# Minibinder variants against a Terasakiella pusilla nucleotidyltransferase family protein

The target is a nucleotidyltransferase family protein from Terasakiella pusilla.

Target sequence: MSCRLAWPRRNLFIEDFMKIAYLILAAGQASRFGSSKQLARLPSGQTIIEQVITRLPERVREDTYVVVGAYRDQIIPLLRGVTVMVHENWAAGLGSSLSHGVAQVVDQGAYDAILIGLADQVAVTMADLDRMLDGASKGCVVCARYAGQRGVPALFPKEKFAELIALSGDSGAKKLLNSTAGDVMEIDLPNAQYDIDTVRDLEVFAQGQRD

Starting binder sequence: RAKIISKSRQDFVDRLFREAISIVRKYKDKEEARKAMKKVFEEYFEEYKPYSSGSSEERVKYRVELYISFFRKINR

The predicted pose of the binder on its target:
């Protein structure tokens, strides 16, 4: 793996601190789930979307953005401490939701990098996200690796923002990750392989958490 | 409480950044594309002020450079 060395090494002076945004994609309709999966309740009593919000790393807590769409009226009241963008054209697919989200984040602040995540990866922990954020100092794309594949969570330096904004249709960050030769740092995140697509997936995950 | 970005701002921002992509694709000369994008983002400040802090000049420069880094990928 080769990463650029042009970025300053981490140092203790605050003005050299990288500013990172966290963008959570929660706009889609969970047709296989039969209802809004982001609103499904875990054994703790929290909804999936509430758990995502409680696990925000401190570094990005004030720079976290959520894209909502299909179930916006039900999701928005559960969100706290984040900036929300509504994607009216959410049905166009994940690529359009990502494009919309990154464009709005760029309007909101001058970020050096953006961490992209999905609301339905319920096993991803705050520590996992901190590992991704620590990779930002490499100055390259940083992605999760699990089940032999690249995926989200993934961190993109600002040099990639325009490319993300140019995405459309169903193409998400994964297609971009697979087409990027050379400068990608992979971080093993086995927790990222677990996502909730069906009521059965939720039941299996919940049974594993009740011990 | 969550902050919700208004629909009108979201729609304008989407159009603006799509225009920037179109400029990158239209021009064969990098410095001509840079000049065209700078003008577009300066006009954006006249109509909609960016949410974040910083001078208008710094914000315009930031946005232009985001798209200039994309220039080579499109025009190869």
């Amino acid at each position: 793996m080769s990463c650029r060395l042009a970025w300053p090494r981490r140092n203790l002076f605050i003005e050299d601190f990288m500013k990172i945004a966290y963008l959570i994609l929660a706009a889609g309709q969970a047709s296989r789930f039969g209802s809004s999966k982001q609103l499904a309740r875990l054994p703790s009593g929290q909804t999936i979307i509430e758990q995502v919000i409680t696990r925000l790393p401190e570094r990005v807590r004030e720079d976290t953005y959520v894209v909502v769409g299909a179930y916006r009226d039900q999701i928005i009241p559960l969100l706290r401490g984040v900036t929300v963008m509504v994607h009216e054209n959410w049905a166009a697919g994940l690529g359009s939701s990502l494009s919309h989200g990154v464009a709005q984040v760029v309007d909101q602040g001058a970020y050096d990098a953006i961490l992209i995540g999905l609301a339905d990866q319920v096993a991803v922990t705050m520590a996992d996200l901190d590992r991704m954020l620590d990779g930002a100092s490499k100055g390259c794309v940083v992605c999760a690796r699990y089940a032999g594949q690249r995926g989200v969570p993934a961190l993109f330096p600002k040099e990639k923002f325009a490319e993300l904004i140019a995405l459309s249709g169903d193409s998400g960050a994964k297609k971009l990750l697979n087409s990027t030769a050379g400068d990608v740092m992979e971080i093993d995140l086995p927790n990222a392989q677990y996502d909730i697509d069906t009521v059965r997936d939720l039941e299996v995950f919940a049974q594993g958490q009740r011990d | 409480r969550a902050k919700i970005i208004s629909k009108s701002r979201q729609d304008f921002v989407d159009r603006l950044f799509r225009e920037a992509i179109s400029i990158v694709r239209k021009y064969k000369d990098k410095e001509e594309a840079r000049k065209a994008m700078k003008k577009v983002f300066e006009e954006y400040f006249e109509e909609y002020k960016p949410y974040s802090s910083g001078s208008s000049e710094e914000r315009v420069k930031y946005r232009v450079e985001l798209y200039i880094s994309f220039f080579r990928k499109i025009n190869r």

All structures and changes in binding described here are computed predictions, not measurements.

## 1. Ala2Leu and Arg59Gln

These binder replacements are predicted to impair binding relative to the starting design, which remains the working design. In the N-terminal loop, Leu2 extends alanine's contact with target Leu79 to Val82 and Val84. In helix 3, Gln59 loses arginine's hydrogen bond to the target Val106 backbone and its contact with Gly109. That loss may outweigh the added hydrophobic contact.

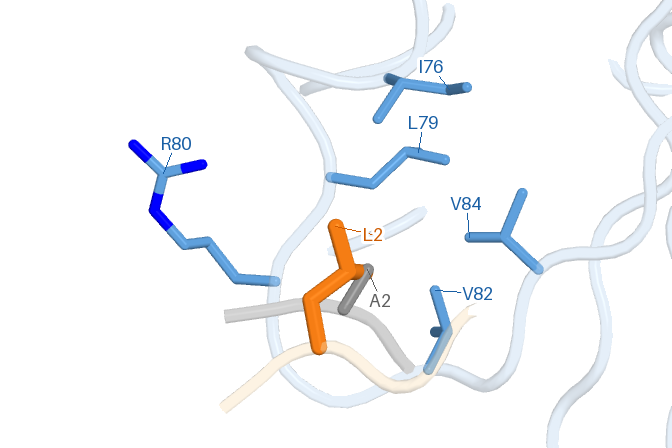
Ala2Leu near target Leu79, Val82 and Val84, with the old side chain gray, the new one orange and target residues blue. Dashes in these pictures mark polar contacts in a single prediction; the text goes by what most predictions agree on, which may be fewer bonds.

## 2. Ile5Leu and Arg59Lys

The predicted effect is negative, and neither replacement is kept. Like isoleucine, Leu5 lies against target Thr83, Met85 and Gln108 and forms a backbone hydrogen bond with Val84. Lys59 preserves the positive charge but has no stable target contact, suggesting that arginine's reach and guanidinium group matter beyond charge alone.

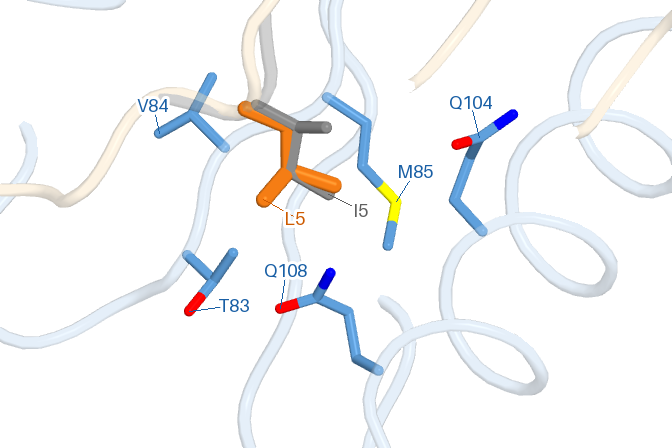
Ile5Leu beside target Thr83, Val84, Met85 and Gln108.

## 3. Ile21Val and Ser52Glu

This variant is predicted to impair binding and is set aside. Ile21, in binder helix 1, rests against target Ile165 and Ala166, which the shorter valine apparently cannot reach. Ser52, in a binder loop, only grazes target Asp107, Gln108 and Gly109. Glu52 makes no lasting contact, and its charge may be unwelcome near Asp107.

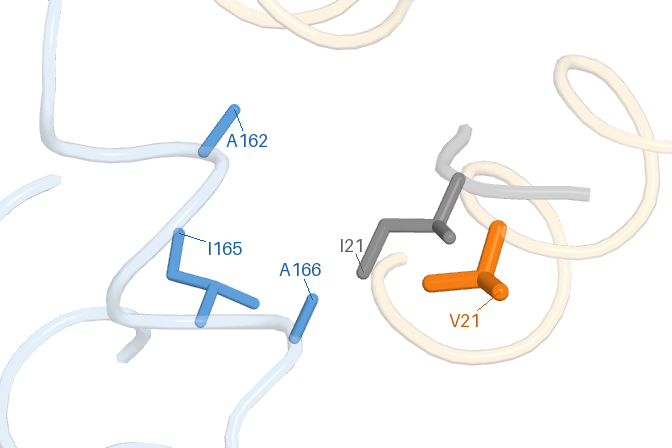
Ile21Val with target Ala162, Ile165 and Ala166.

## 4. Lys3Tyr and Arg18Tyr

Together these have a negative predicted effect, so the working design stands. Tyr3 retains the backbone hydrogen bonds to target Val82 and Val84 and the contact with Thr83, but loses lysine's hydrogen bond to Gln108. A flexible donor may suit this position better than a ring. Position 18, in helix 1, has no persistent target contact with either side chain.

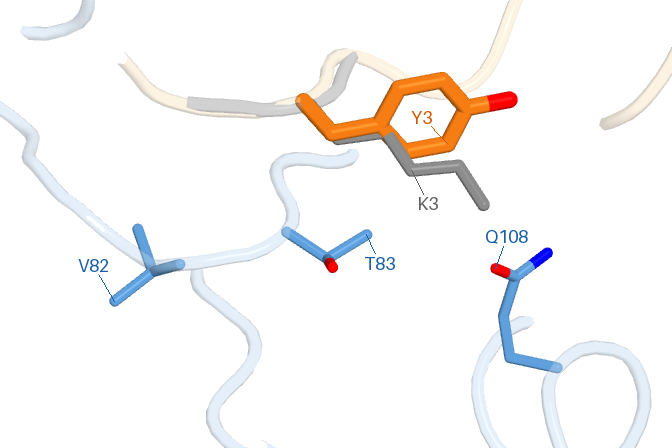
Lys3Tyr near target Val82, Thr83 and Gln108.

## 5. Asp14Ser and Tyr62Val

The pair is predicted to impair binding and is discarded. Asp14, in helix 1, hydrogen-bonds to target His100 and Gln104, which the shorter serine scarcely reaches. Tyr62, in helix 3, lies against target Ala110 and Tyr111 and hydrogen-bonds to the Tyr111 backbone. Valine, lacking both ring and hydroxyl, keeps none of this. Either loss could account for the result.

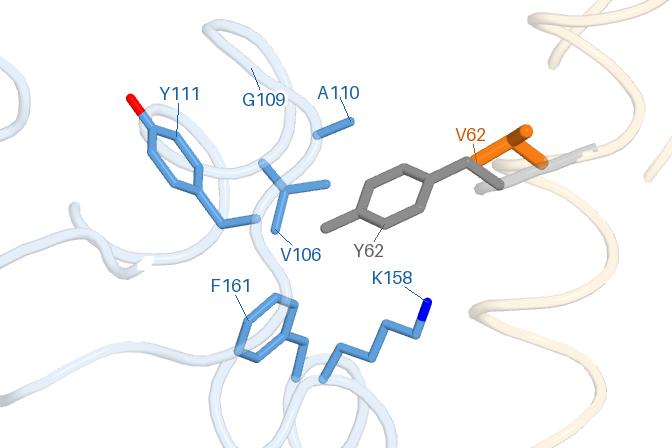
Tyr62Val with nearby target residues, including Ala110 and Tyr111.

## 6. Arg9Asn and Leu66Val

Here the predicted effect is negative, and the working design is unchanged. In helix 1, Asn9 offers target Asp107 a neutral hydrogen bond in place of arginine's salt bridge. In helix 3, Val66 keeps leucine's contact with target Val106 but loses Lys158 and Phe161. Binder Tyr62 gains contacts with target Val106 and Gly109, evidently without compensating.

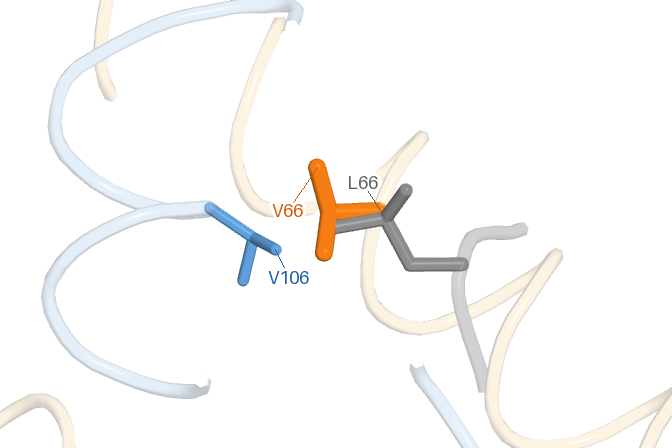
Leu66Val near target Val106, with the old binder laid onto the new pose.

## 7. Arg9Leu and Asp14Asn

These replacements are predicted to impair binding and are not retained. Leu9 cannot form the salt bridge to target Asp107 and only brushes the surface. Asn14 preserves the hydrogen bonds to target His100 and Gln104, although binder Gln10 loses its backbone hydrogen bond to Gln104. The missing salt bridge is a plausible cause, but is not tested alone.

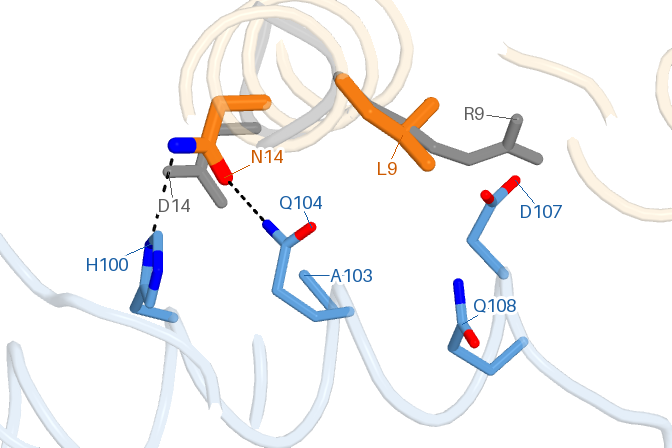
Asp14Asn and Arg9Leu with target His100, Gln104 and Asp107.

## 8. Arg63Val and Ile74Leu

The predicted effect is positive, and this variant becomes the working design. Arg63, in helix 3, forms a salt bridge with target Asp107 and a hydrogen bond to its backbone, whereas Val63 merely skims Val106. Position 74, in helix 4, has no stable target contact before or after. These contacts do not explain the gain, though they indicate that the Arg63 salt bridge is dispensable in this combination.

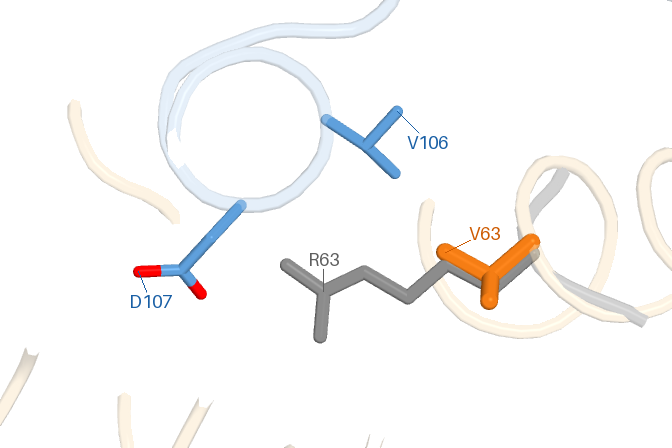
Arg63Val beside target Val106 and Asp107.

## 9. Arg9Tyr and Arg59Phe

This variant is predicted to impair binding greatly and is dropped. In the working design, Arg9 pairs with target Asp107, while Arg59 hydrogen-bonds to the backbones of Val106 and Asp107. With aromatic residues at both positions, the binder cannot be placed reliably. With Arg63 already gone, the target helix end may be left without adequate polar partners.

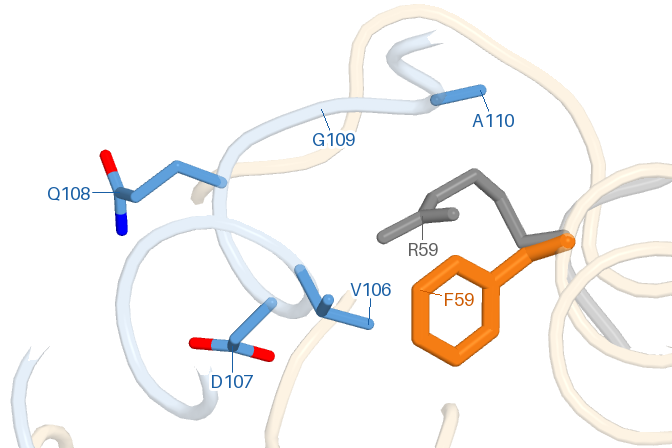
Arg59Phe near target Val106 through Ala110, with the variant laid onto the earlier design's pose.

## 10. Lys3Ser and Arg18Lys

The predicted effect is strongly negative, so both replacements are rejected. Lys3 reaches target Thr83 and Gln108, and in the current working design Arg18 hydrogen-bonds to target Ser99 and the backbones of Ile165 and Leu167. The variant yields no dependable binding mode. Serine may be too short and lysine too limited as a donor, but their new contacts cannot be assessed.

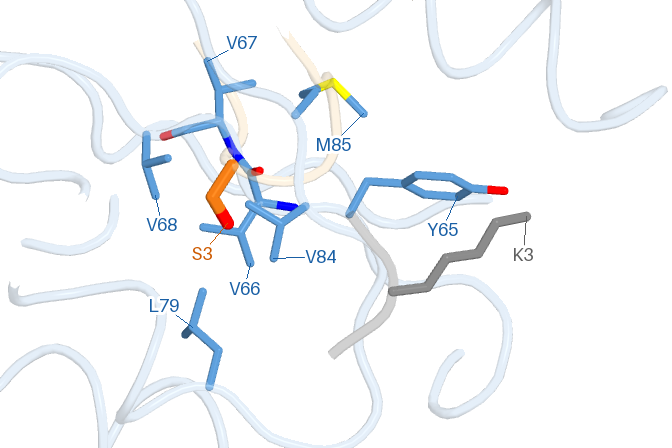
Lys3Ser with target residues including Leu79, Val84 and Met85, the variant laid onto the earlier design's pose.

## 11. Asp14Ser and Tyr62Asn

Combined, these are predicted to impair binding severely, and the working design stays. Ser14 again gives up the hydrogen bonds to target His100 and Gln104. Asn62 is polar but, like valine, fails to replace tyrosine against target Ala110 and Tyr111, suggesting that size matters. Binder Arg59 also loses its hydrogen bonds to the target backbone.

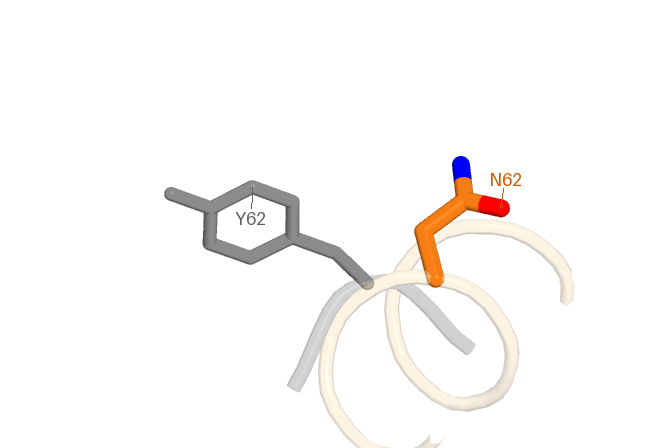
Tyr62Asn, with the old binder laid onto the new pose and no target residue close enough to be drawn.

## 12. Ile4Leu and Gln10Arg

A large negative effect is predicted, and the variant is abandoned. Gln10, in helix 1, bridges a target strand and helix, touching Met85 and hydrogen-bonding to the Val86 backbone, His100 and Gln104. Arg10 holds none of these, and the binder shifts position. Leu4 loses only faint contact with target Ile76 and Val84. Arginine, longer and without glutamine's side-chain acceptor, is the likelier cause.

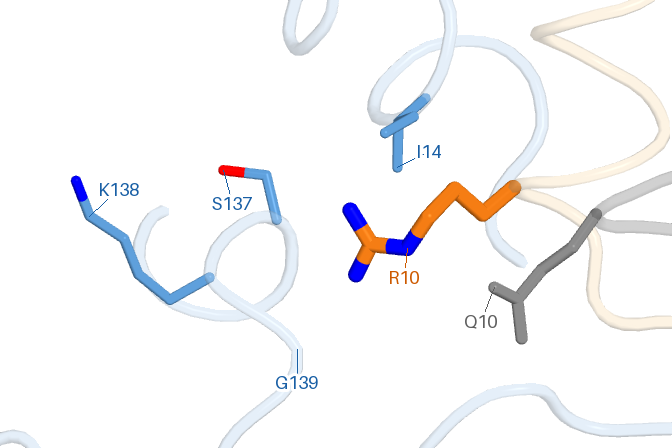
Gln10Arg with target Ile14, Ser137, Lys138 and Gly139, the old binder laid onto the new pose.

## 13. Ile4Ala and Lys7Asn

These replacements are predicted to impair binding greatly and are not adopted. In the working design, Ile4 lightly touches target Ile76 and Val84, and Lys7, in helix 1, forms a salt bridge with target Glu88. The variant's placement is too uncertain to interpret. Lost hydrophobic bulk, lost charge or both may loosen the N-terminal segment.

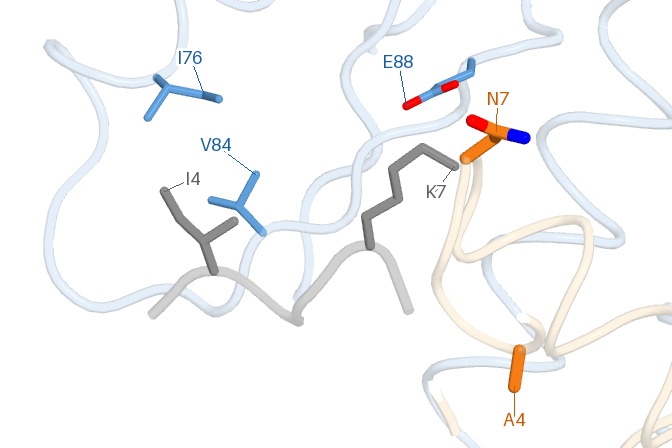
Ile4Ala and Lys7Asn near target Ile76, Val84 and Glu88, with the variant laid onto the earlier design's pose.

## 14. Arg59Ala and Val63Ala

The predicted effect is strongly negative, leaving the working design in place. Neither alanine maintains contact with the target, the binder moves, and its Tyr62 loses contact with target Ala110 and the hydrogen bond to Tyr111. Val63 makes little contact to begin with, so losing the Arg59 hydrogen bonds to the target backbone seems the more probable explanation.

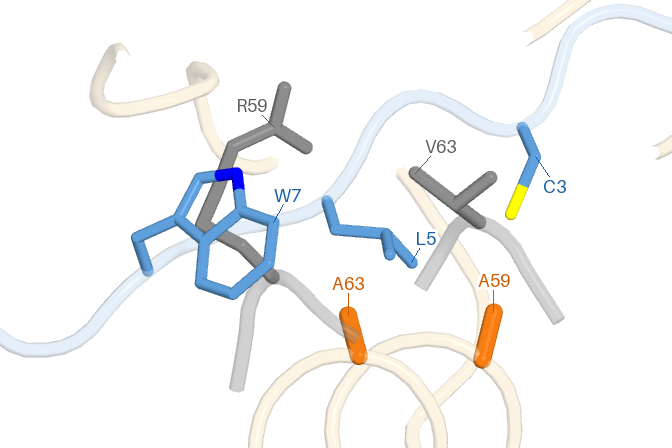
Arg59Ala and Val63Ala with target Cys3, Leu5 and Trp7, the old binder laid onto the new pose.

## 15. Ile4Val and Arg59Tyr

This pair is predicted to impair binding severely and is set aside. Val4, like isoleucine, sits only loosely against the target. Tyr59 touches and hydrogen-bonds to target Asp107, but does not reproduce arginine's bonds to the Val106 and Asp107 backbones. A hydroxyl is probably a poor substitute for guanidinium at the end of a helix, where exposed carbonyls favor positively charged donors.

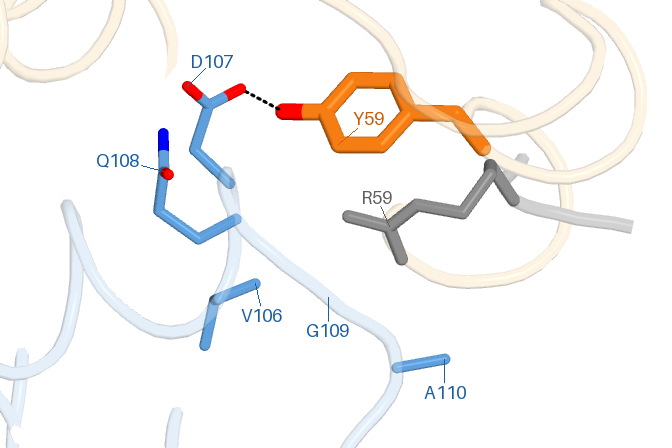
Ile4Val's companion replacement, Arg59Tyr, beside target Val106 through Ala110.

## 16. Lys3Arg and Leu66Val

Together these are predicted to improve binding, and both enter the working design. Arg3 keeps lysine's contacts and adds a hydrogen bond to target Thr83. Val66 trades target Val106 and Lys158 for Ala162 while retaining Phe161. Elsewhere, binder Ile4 settles against target Ile76, and binder Tyr44 and Tyr51 meet target Asp107. Leu66Val also appears in variant 6, with the opposite outcome, so its value may depend on context, and neither replacement can be credited alone.

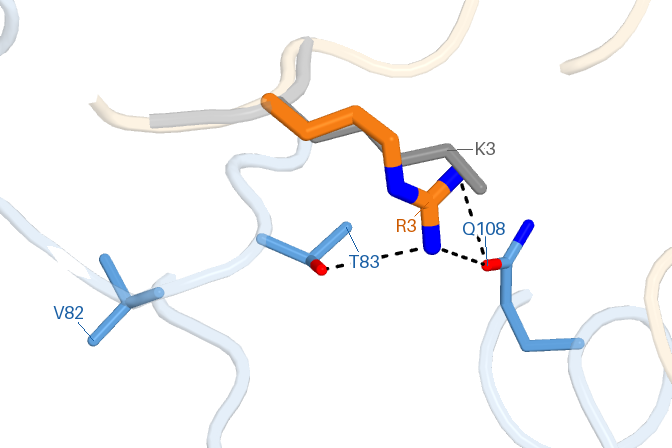
Lys3Arg with target Val82, Thr83 and Gln108.

## 17. Phe17Ala and Tyr51Gln

The predicted effect is neutral, and the working design is retained. Phe17, in helix 1, covers target Ala103, Val106 and Asp107, whereas alanine only grazes Ala103 and Ile165. In its loop, Gln51 preserves tyrosine's contacts with target Asp107 and Gln108. Binder Val66 and Tyr67 gain contacts with target Val106 and Ile165, respectively, perhaps offsetting the missing ring and some lost hydrogen bonds from binder Arg3 and Arg18.

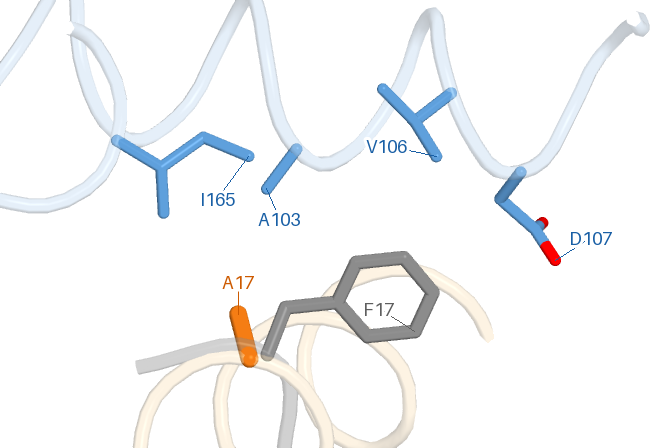
Phe17Ala near target Ala103, Val106, Asp107 and Ile165.

## 18. Ala2Leu and Ser69Tyr

This variant is predicted to impair binding greatly and is discarded. In the working design, Ala2 touches target Leu79 and Val82, and Ser69, in helix 3, lies against target Glu159. No trustworthy arrangement emerges for the variant. Leucine is accommodated in variant 1, so crowding by Tyr69 is a possible cause, although both variants carrying Leu2 fare worse.

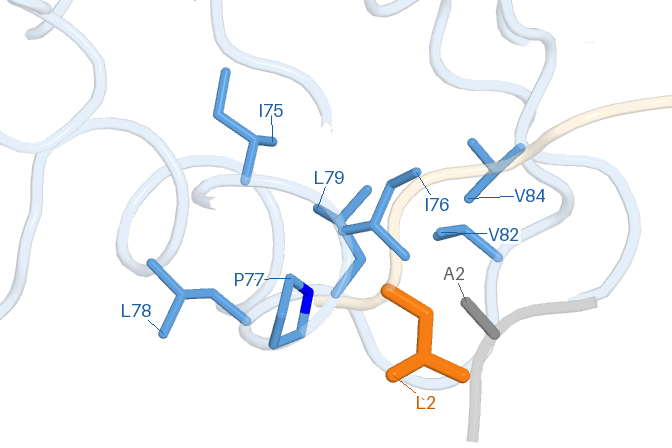
Ala2Leu near target Ile76, Leu79, Val82 and Val84, with the variant laid onto the earlier design's pose.

## The final design and what the target favors

The best design overall is variant 16, which carries Lys3Arg, Arg63Val, Leu66Val and Ile74Leu. Its interface is modelled with confidence, and its predicted binding is much improved over the start.

Final binder sequence: RARIISKSRQDFVDRLFREAISIVRKYKDKEEARKAMKKVFEEYFEEYKPYSSGSSEERVKYVVEVYISFFRKLNR

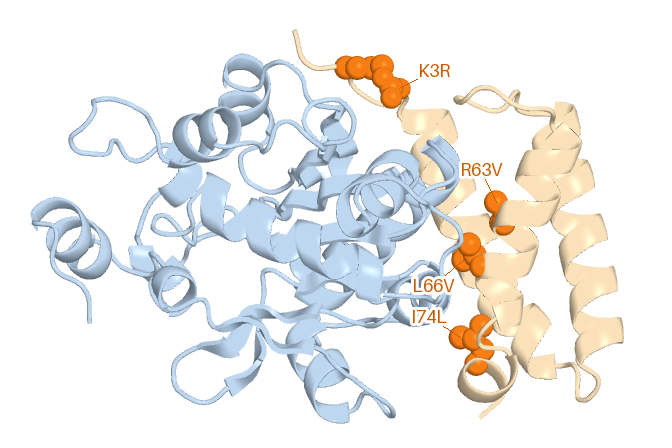
The final complex, with the target pale blue, the binder pale orange and side chains that differ from the start as orange spheres.

Because replacements come in pairs, preferences at single positions are inferences. Along the target strand at Thr83 to Val86, the predictions favor backbone pairing by binder residues 3 and 5, a long donor such as arginine at 3, and isoleucine at 4. In binder helix 1, they favor Gln10 and a hydrogen-bonding residue such as Asp14 facing target His100 and Gln104, with Lys7 and Arg9 opposite target Glu88 and Asp107. Binder Arg18 supplies donors to target Ser99 and nearby backbone, and Ile21 provides hydrophobic reach to target Ile165 and Ala166.

Where the target helix ends at Val106 to Gln108, the predictions favor arginine at binder position 59, since every variant replacing it fares worse. They also favor tyrosine at 62, against target Ala110 and Tyr111. Valine is acceptable at 63 and 66, and the aromatic rings at 17 and 51 appear dispensable.

The predictions argue against removing the positive charges at binder positions 7, 9 and 59, shrinking residues 3, 14, 21 or 62, and introducing larger side chains at 10 or 69.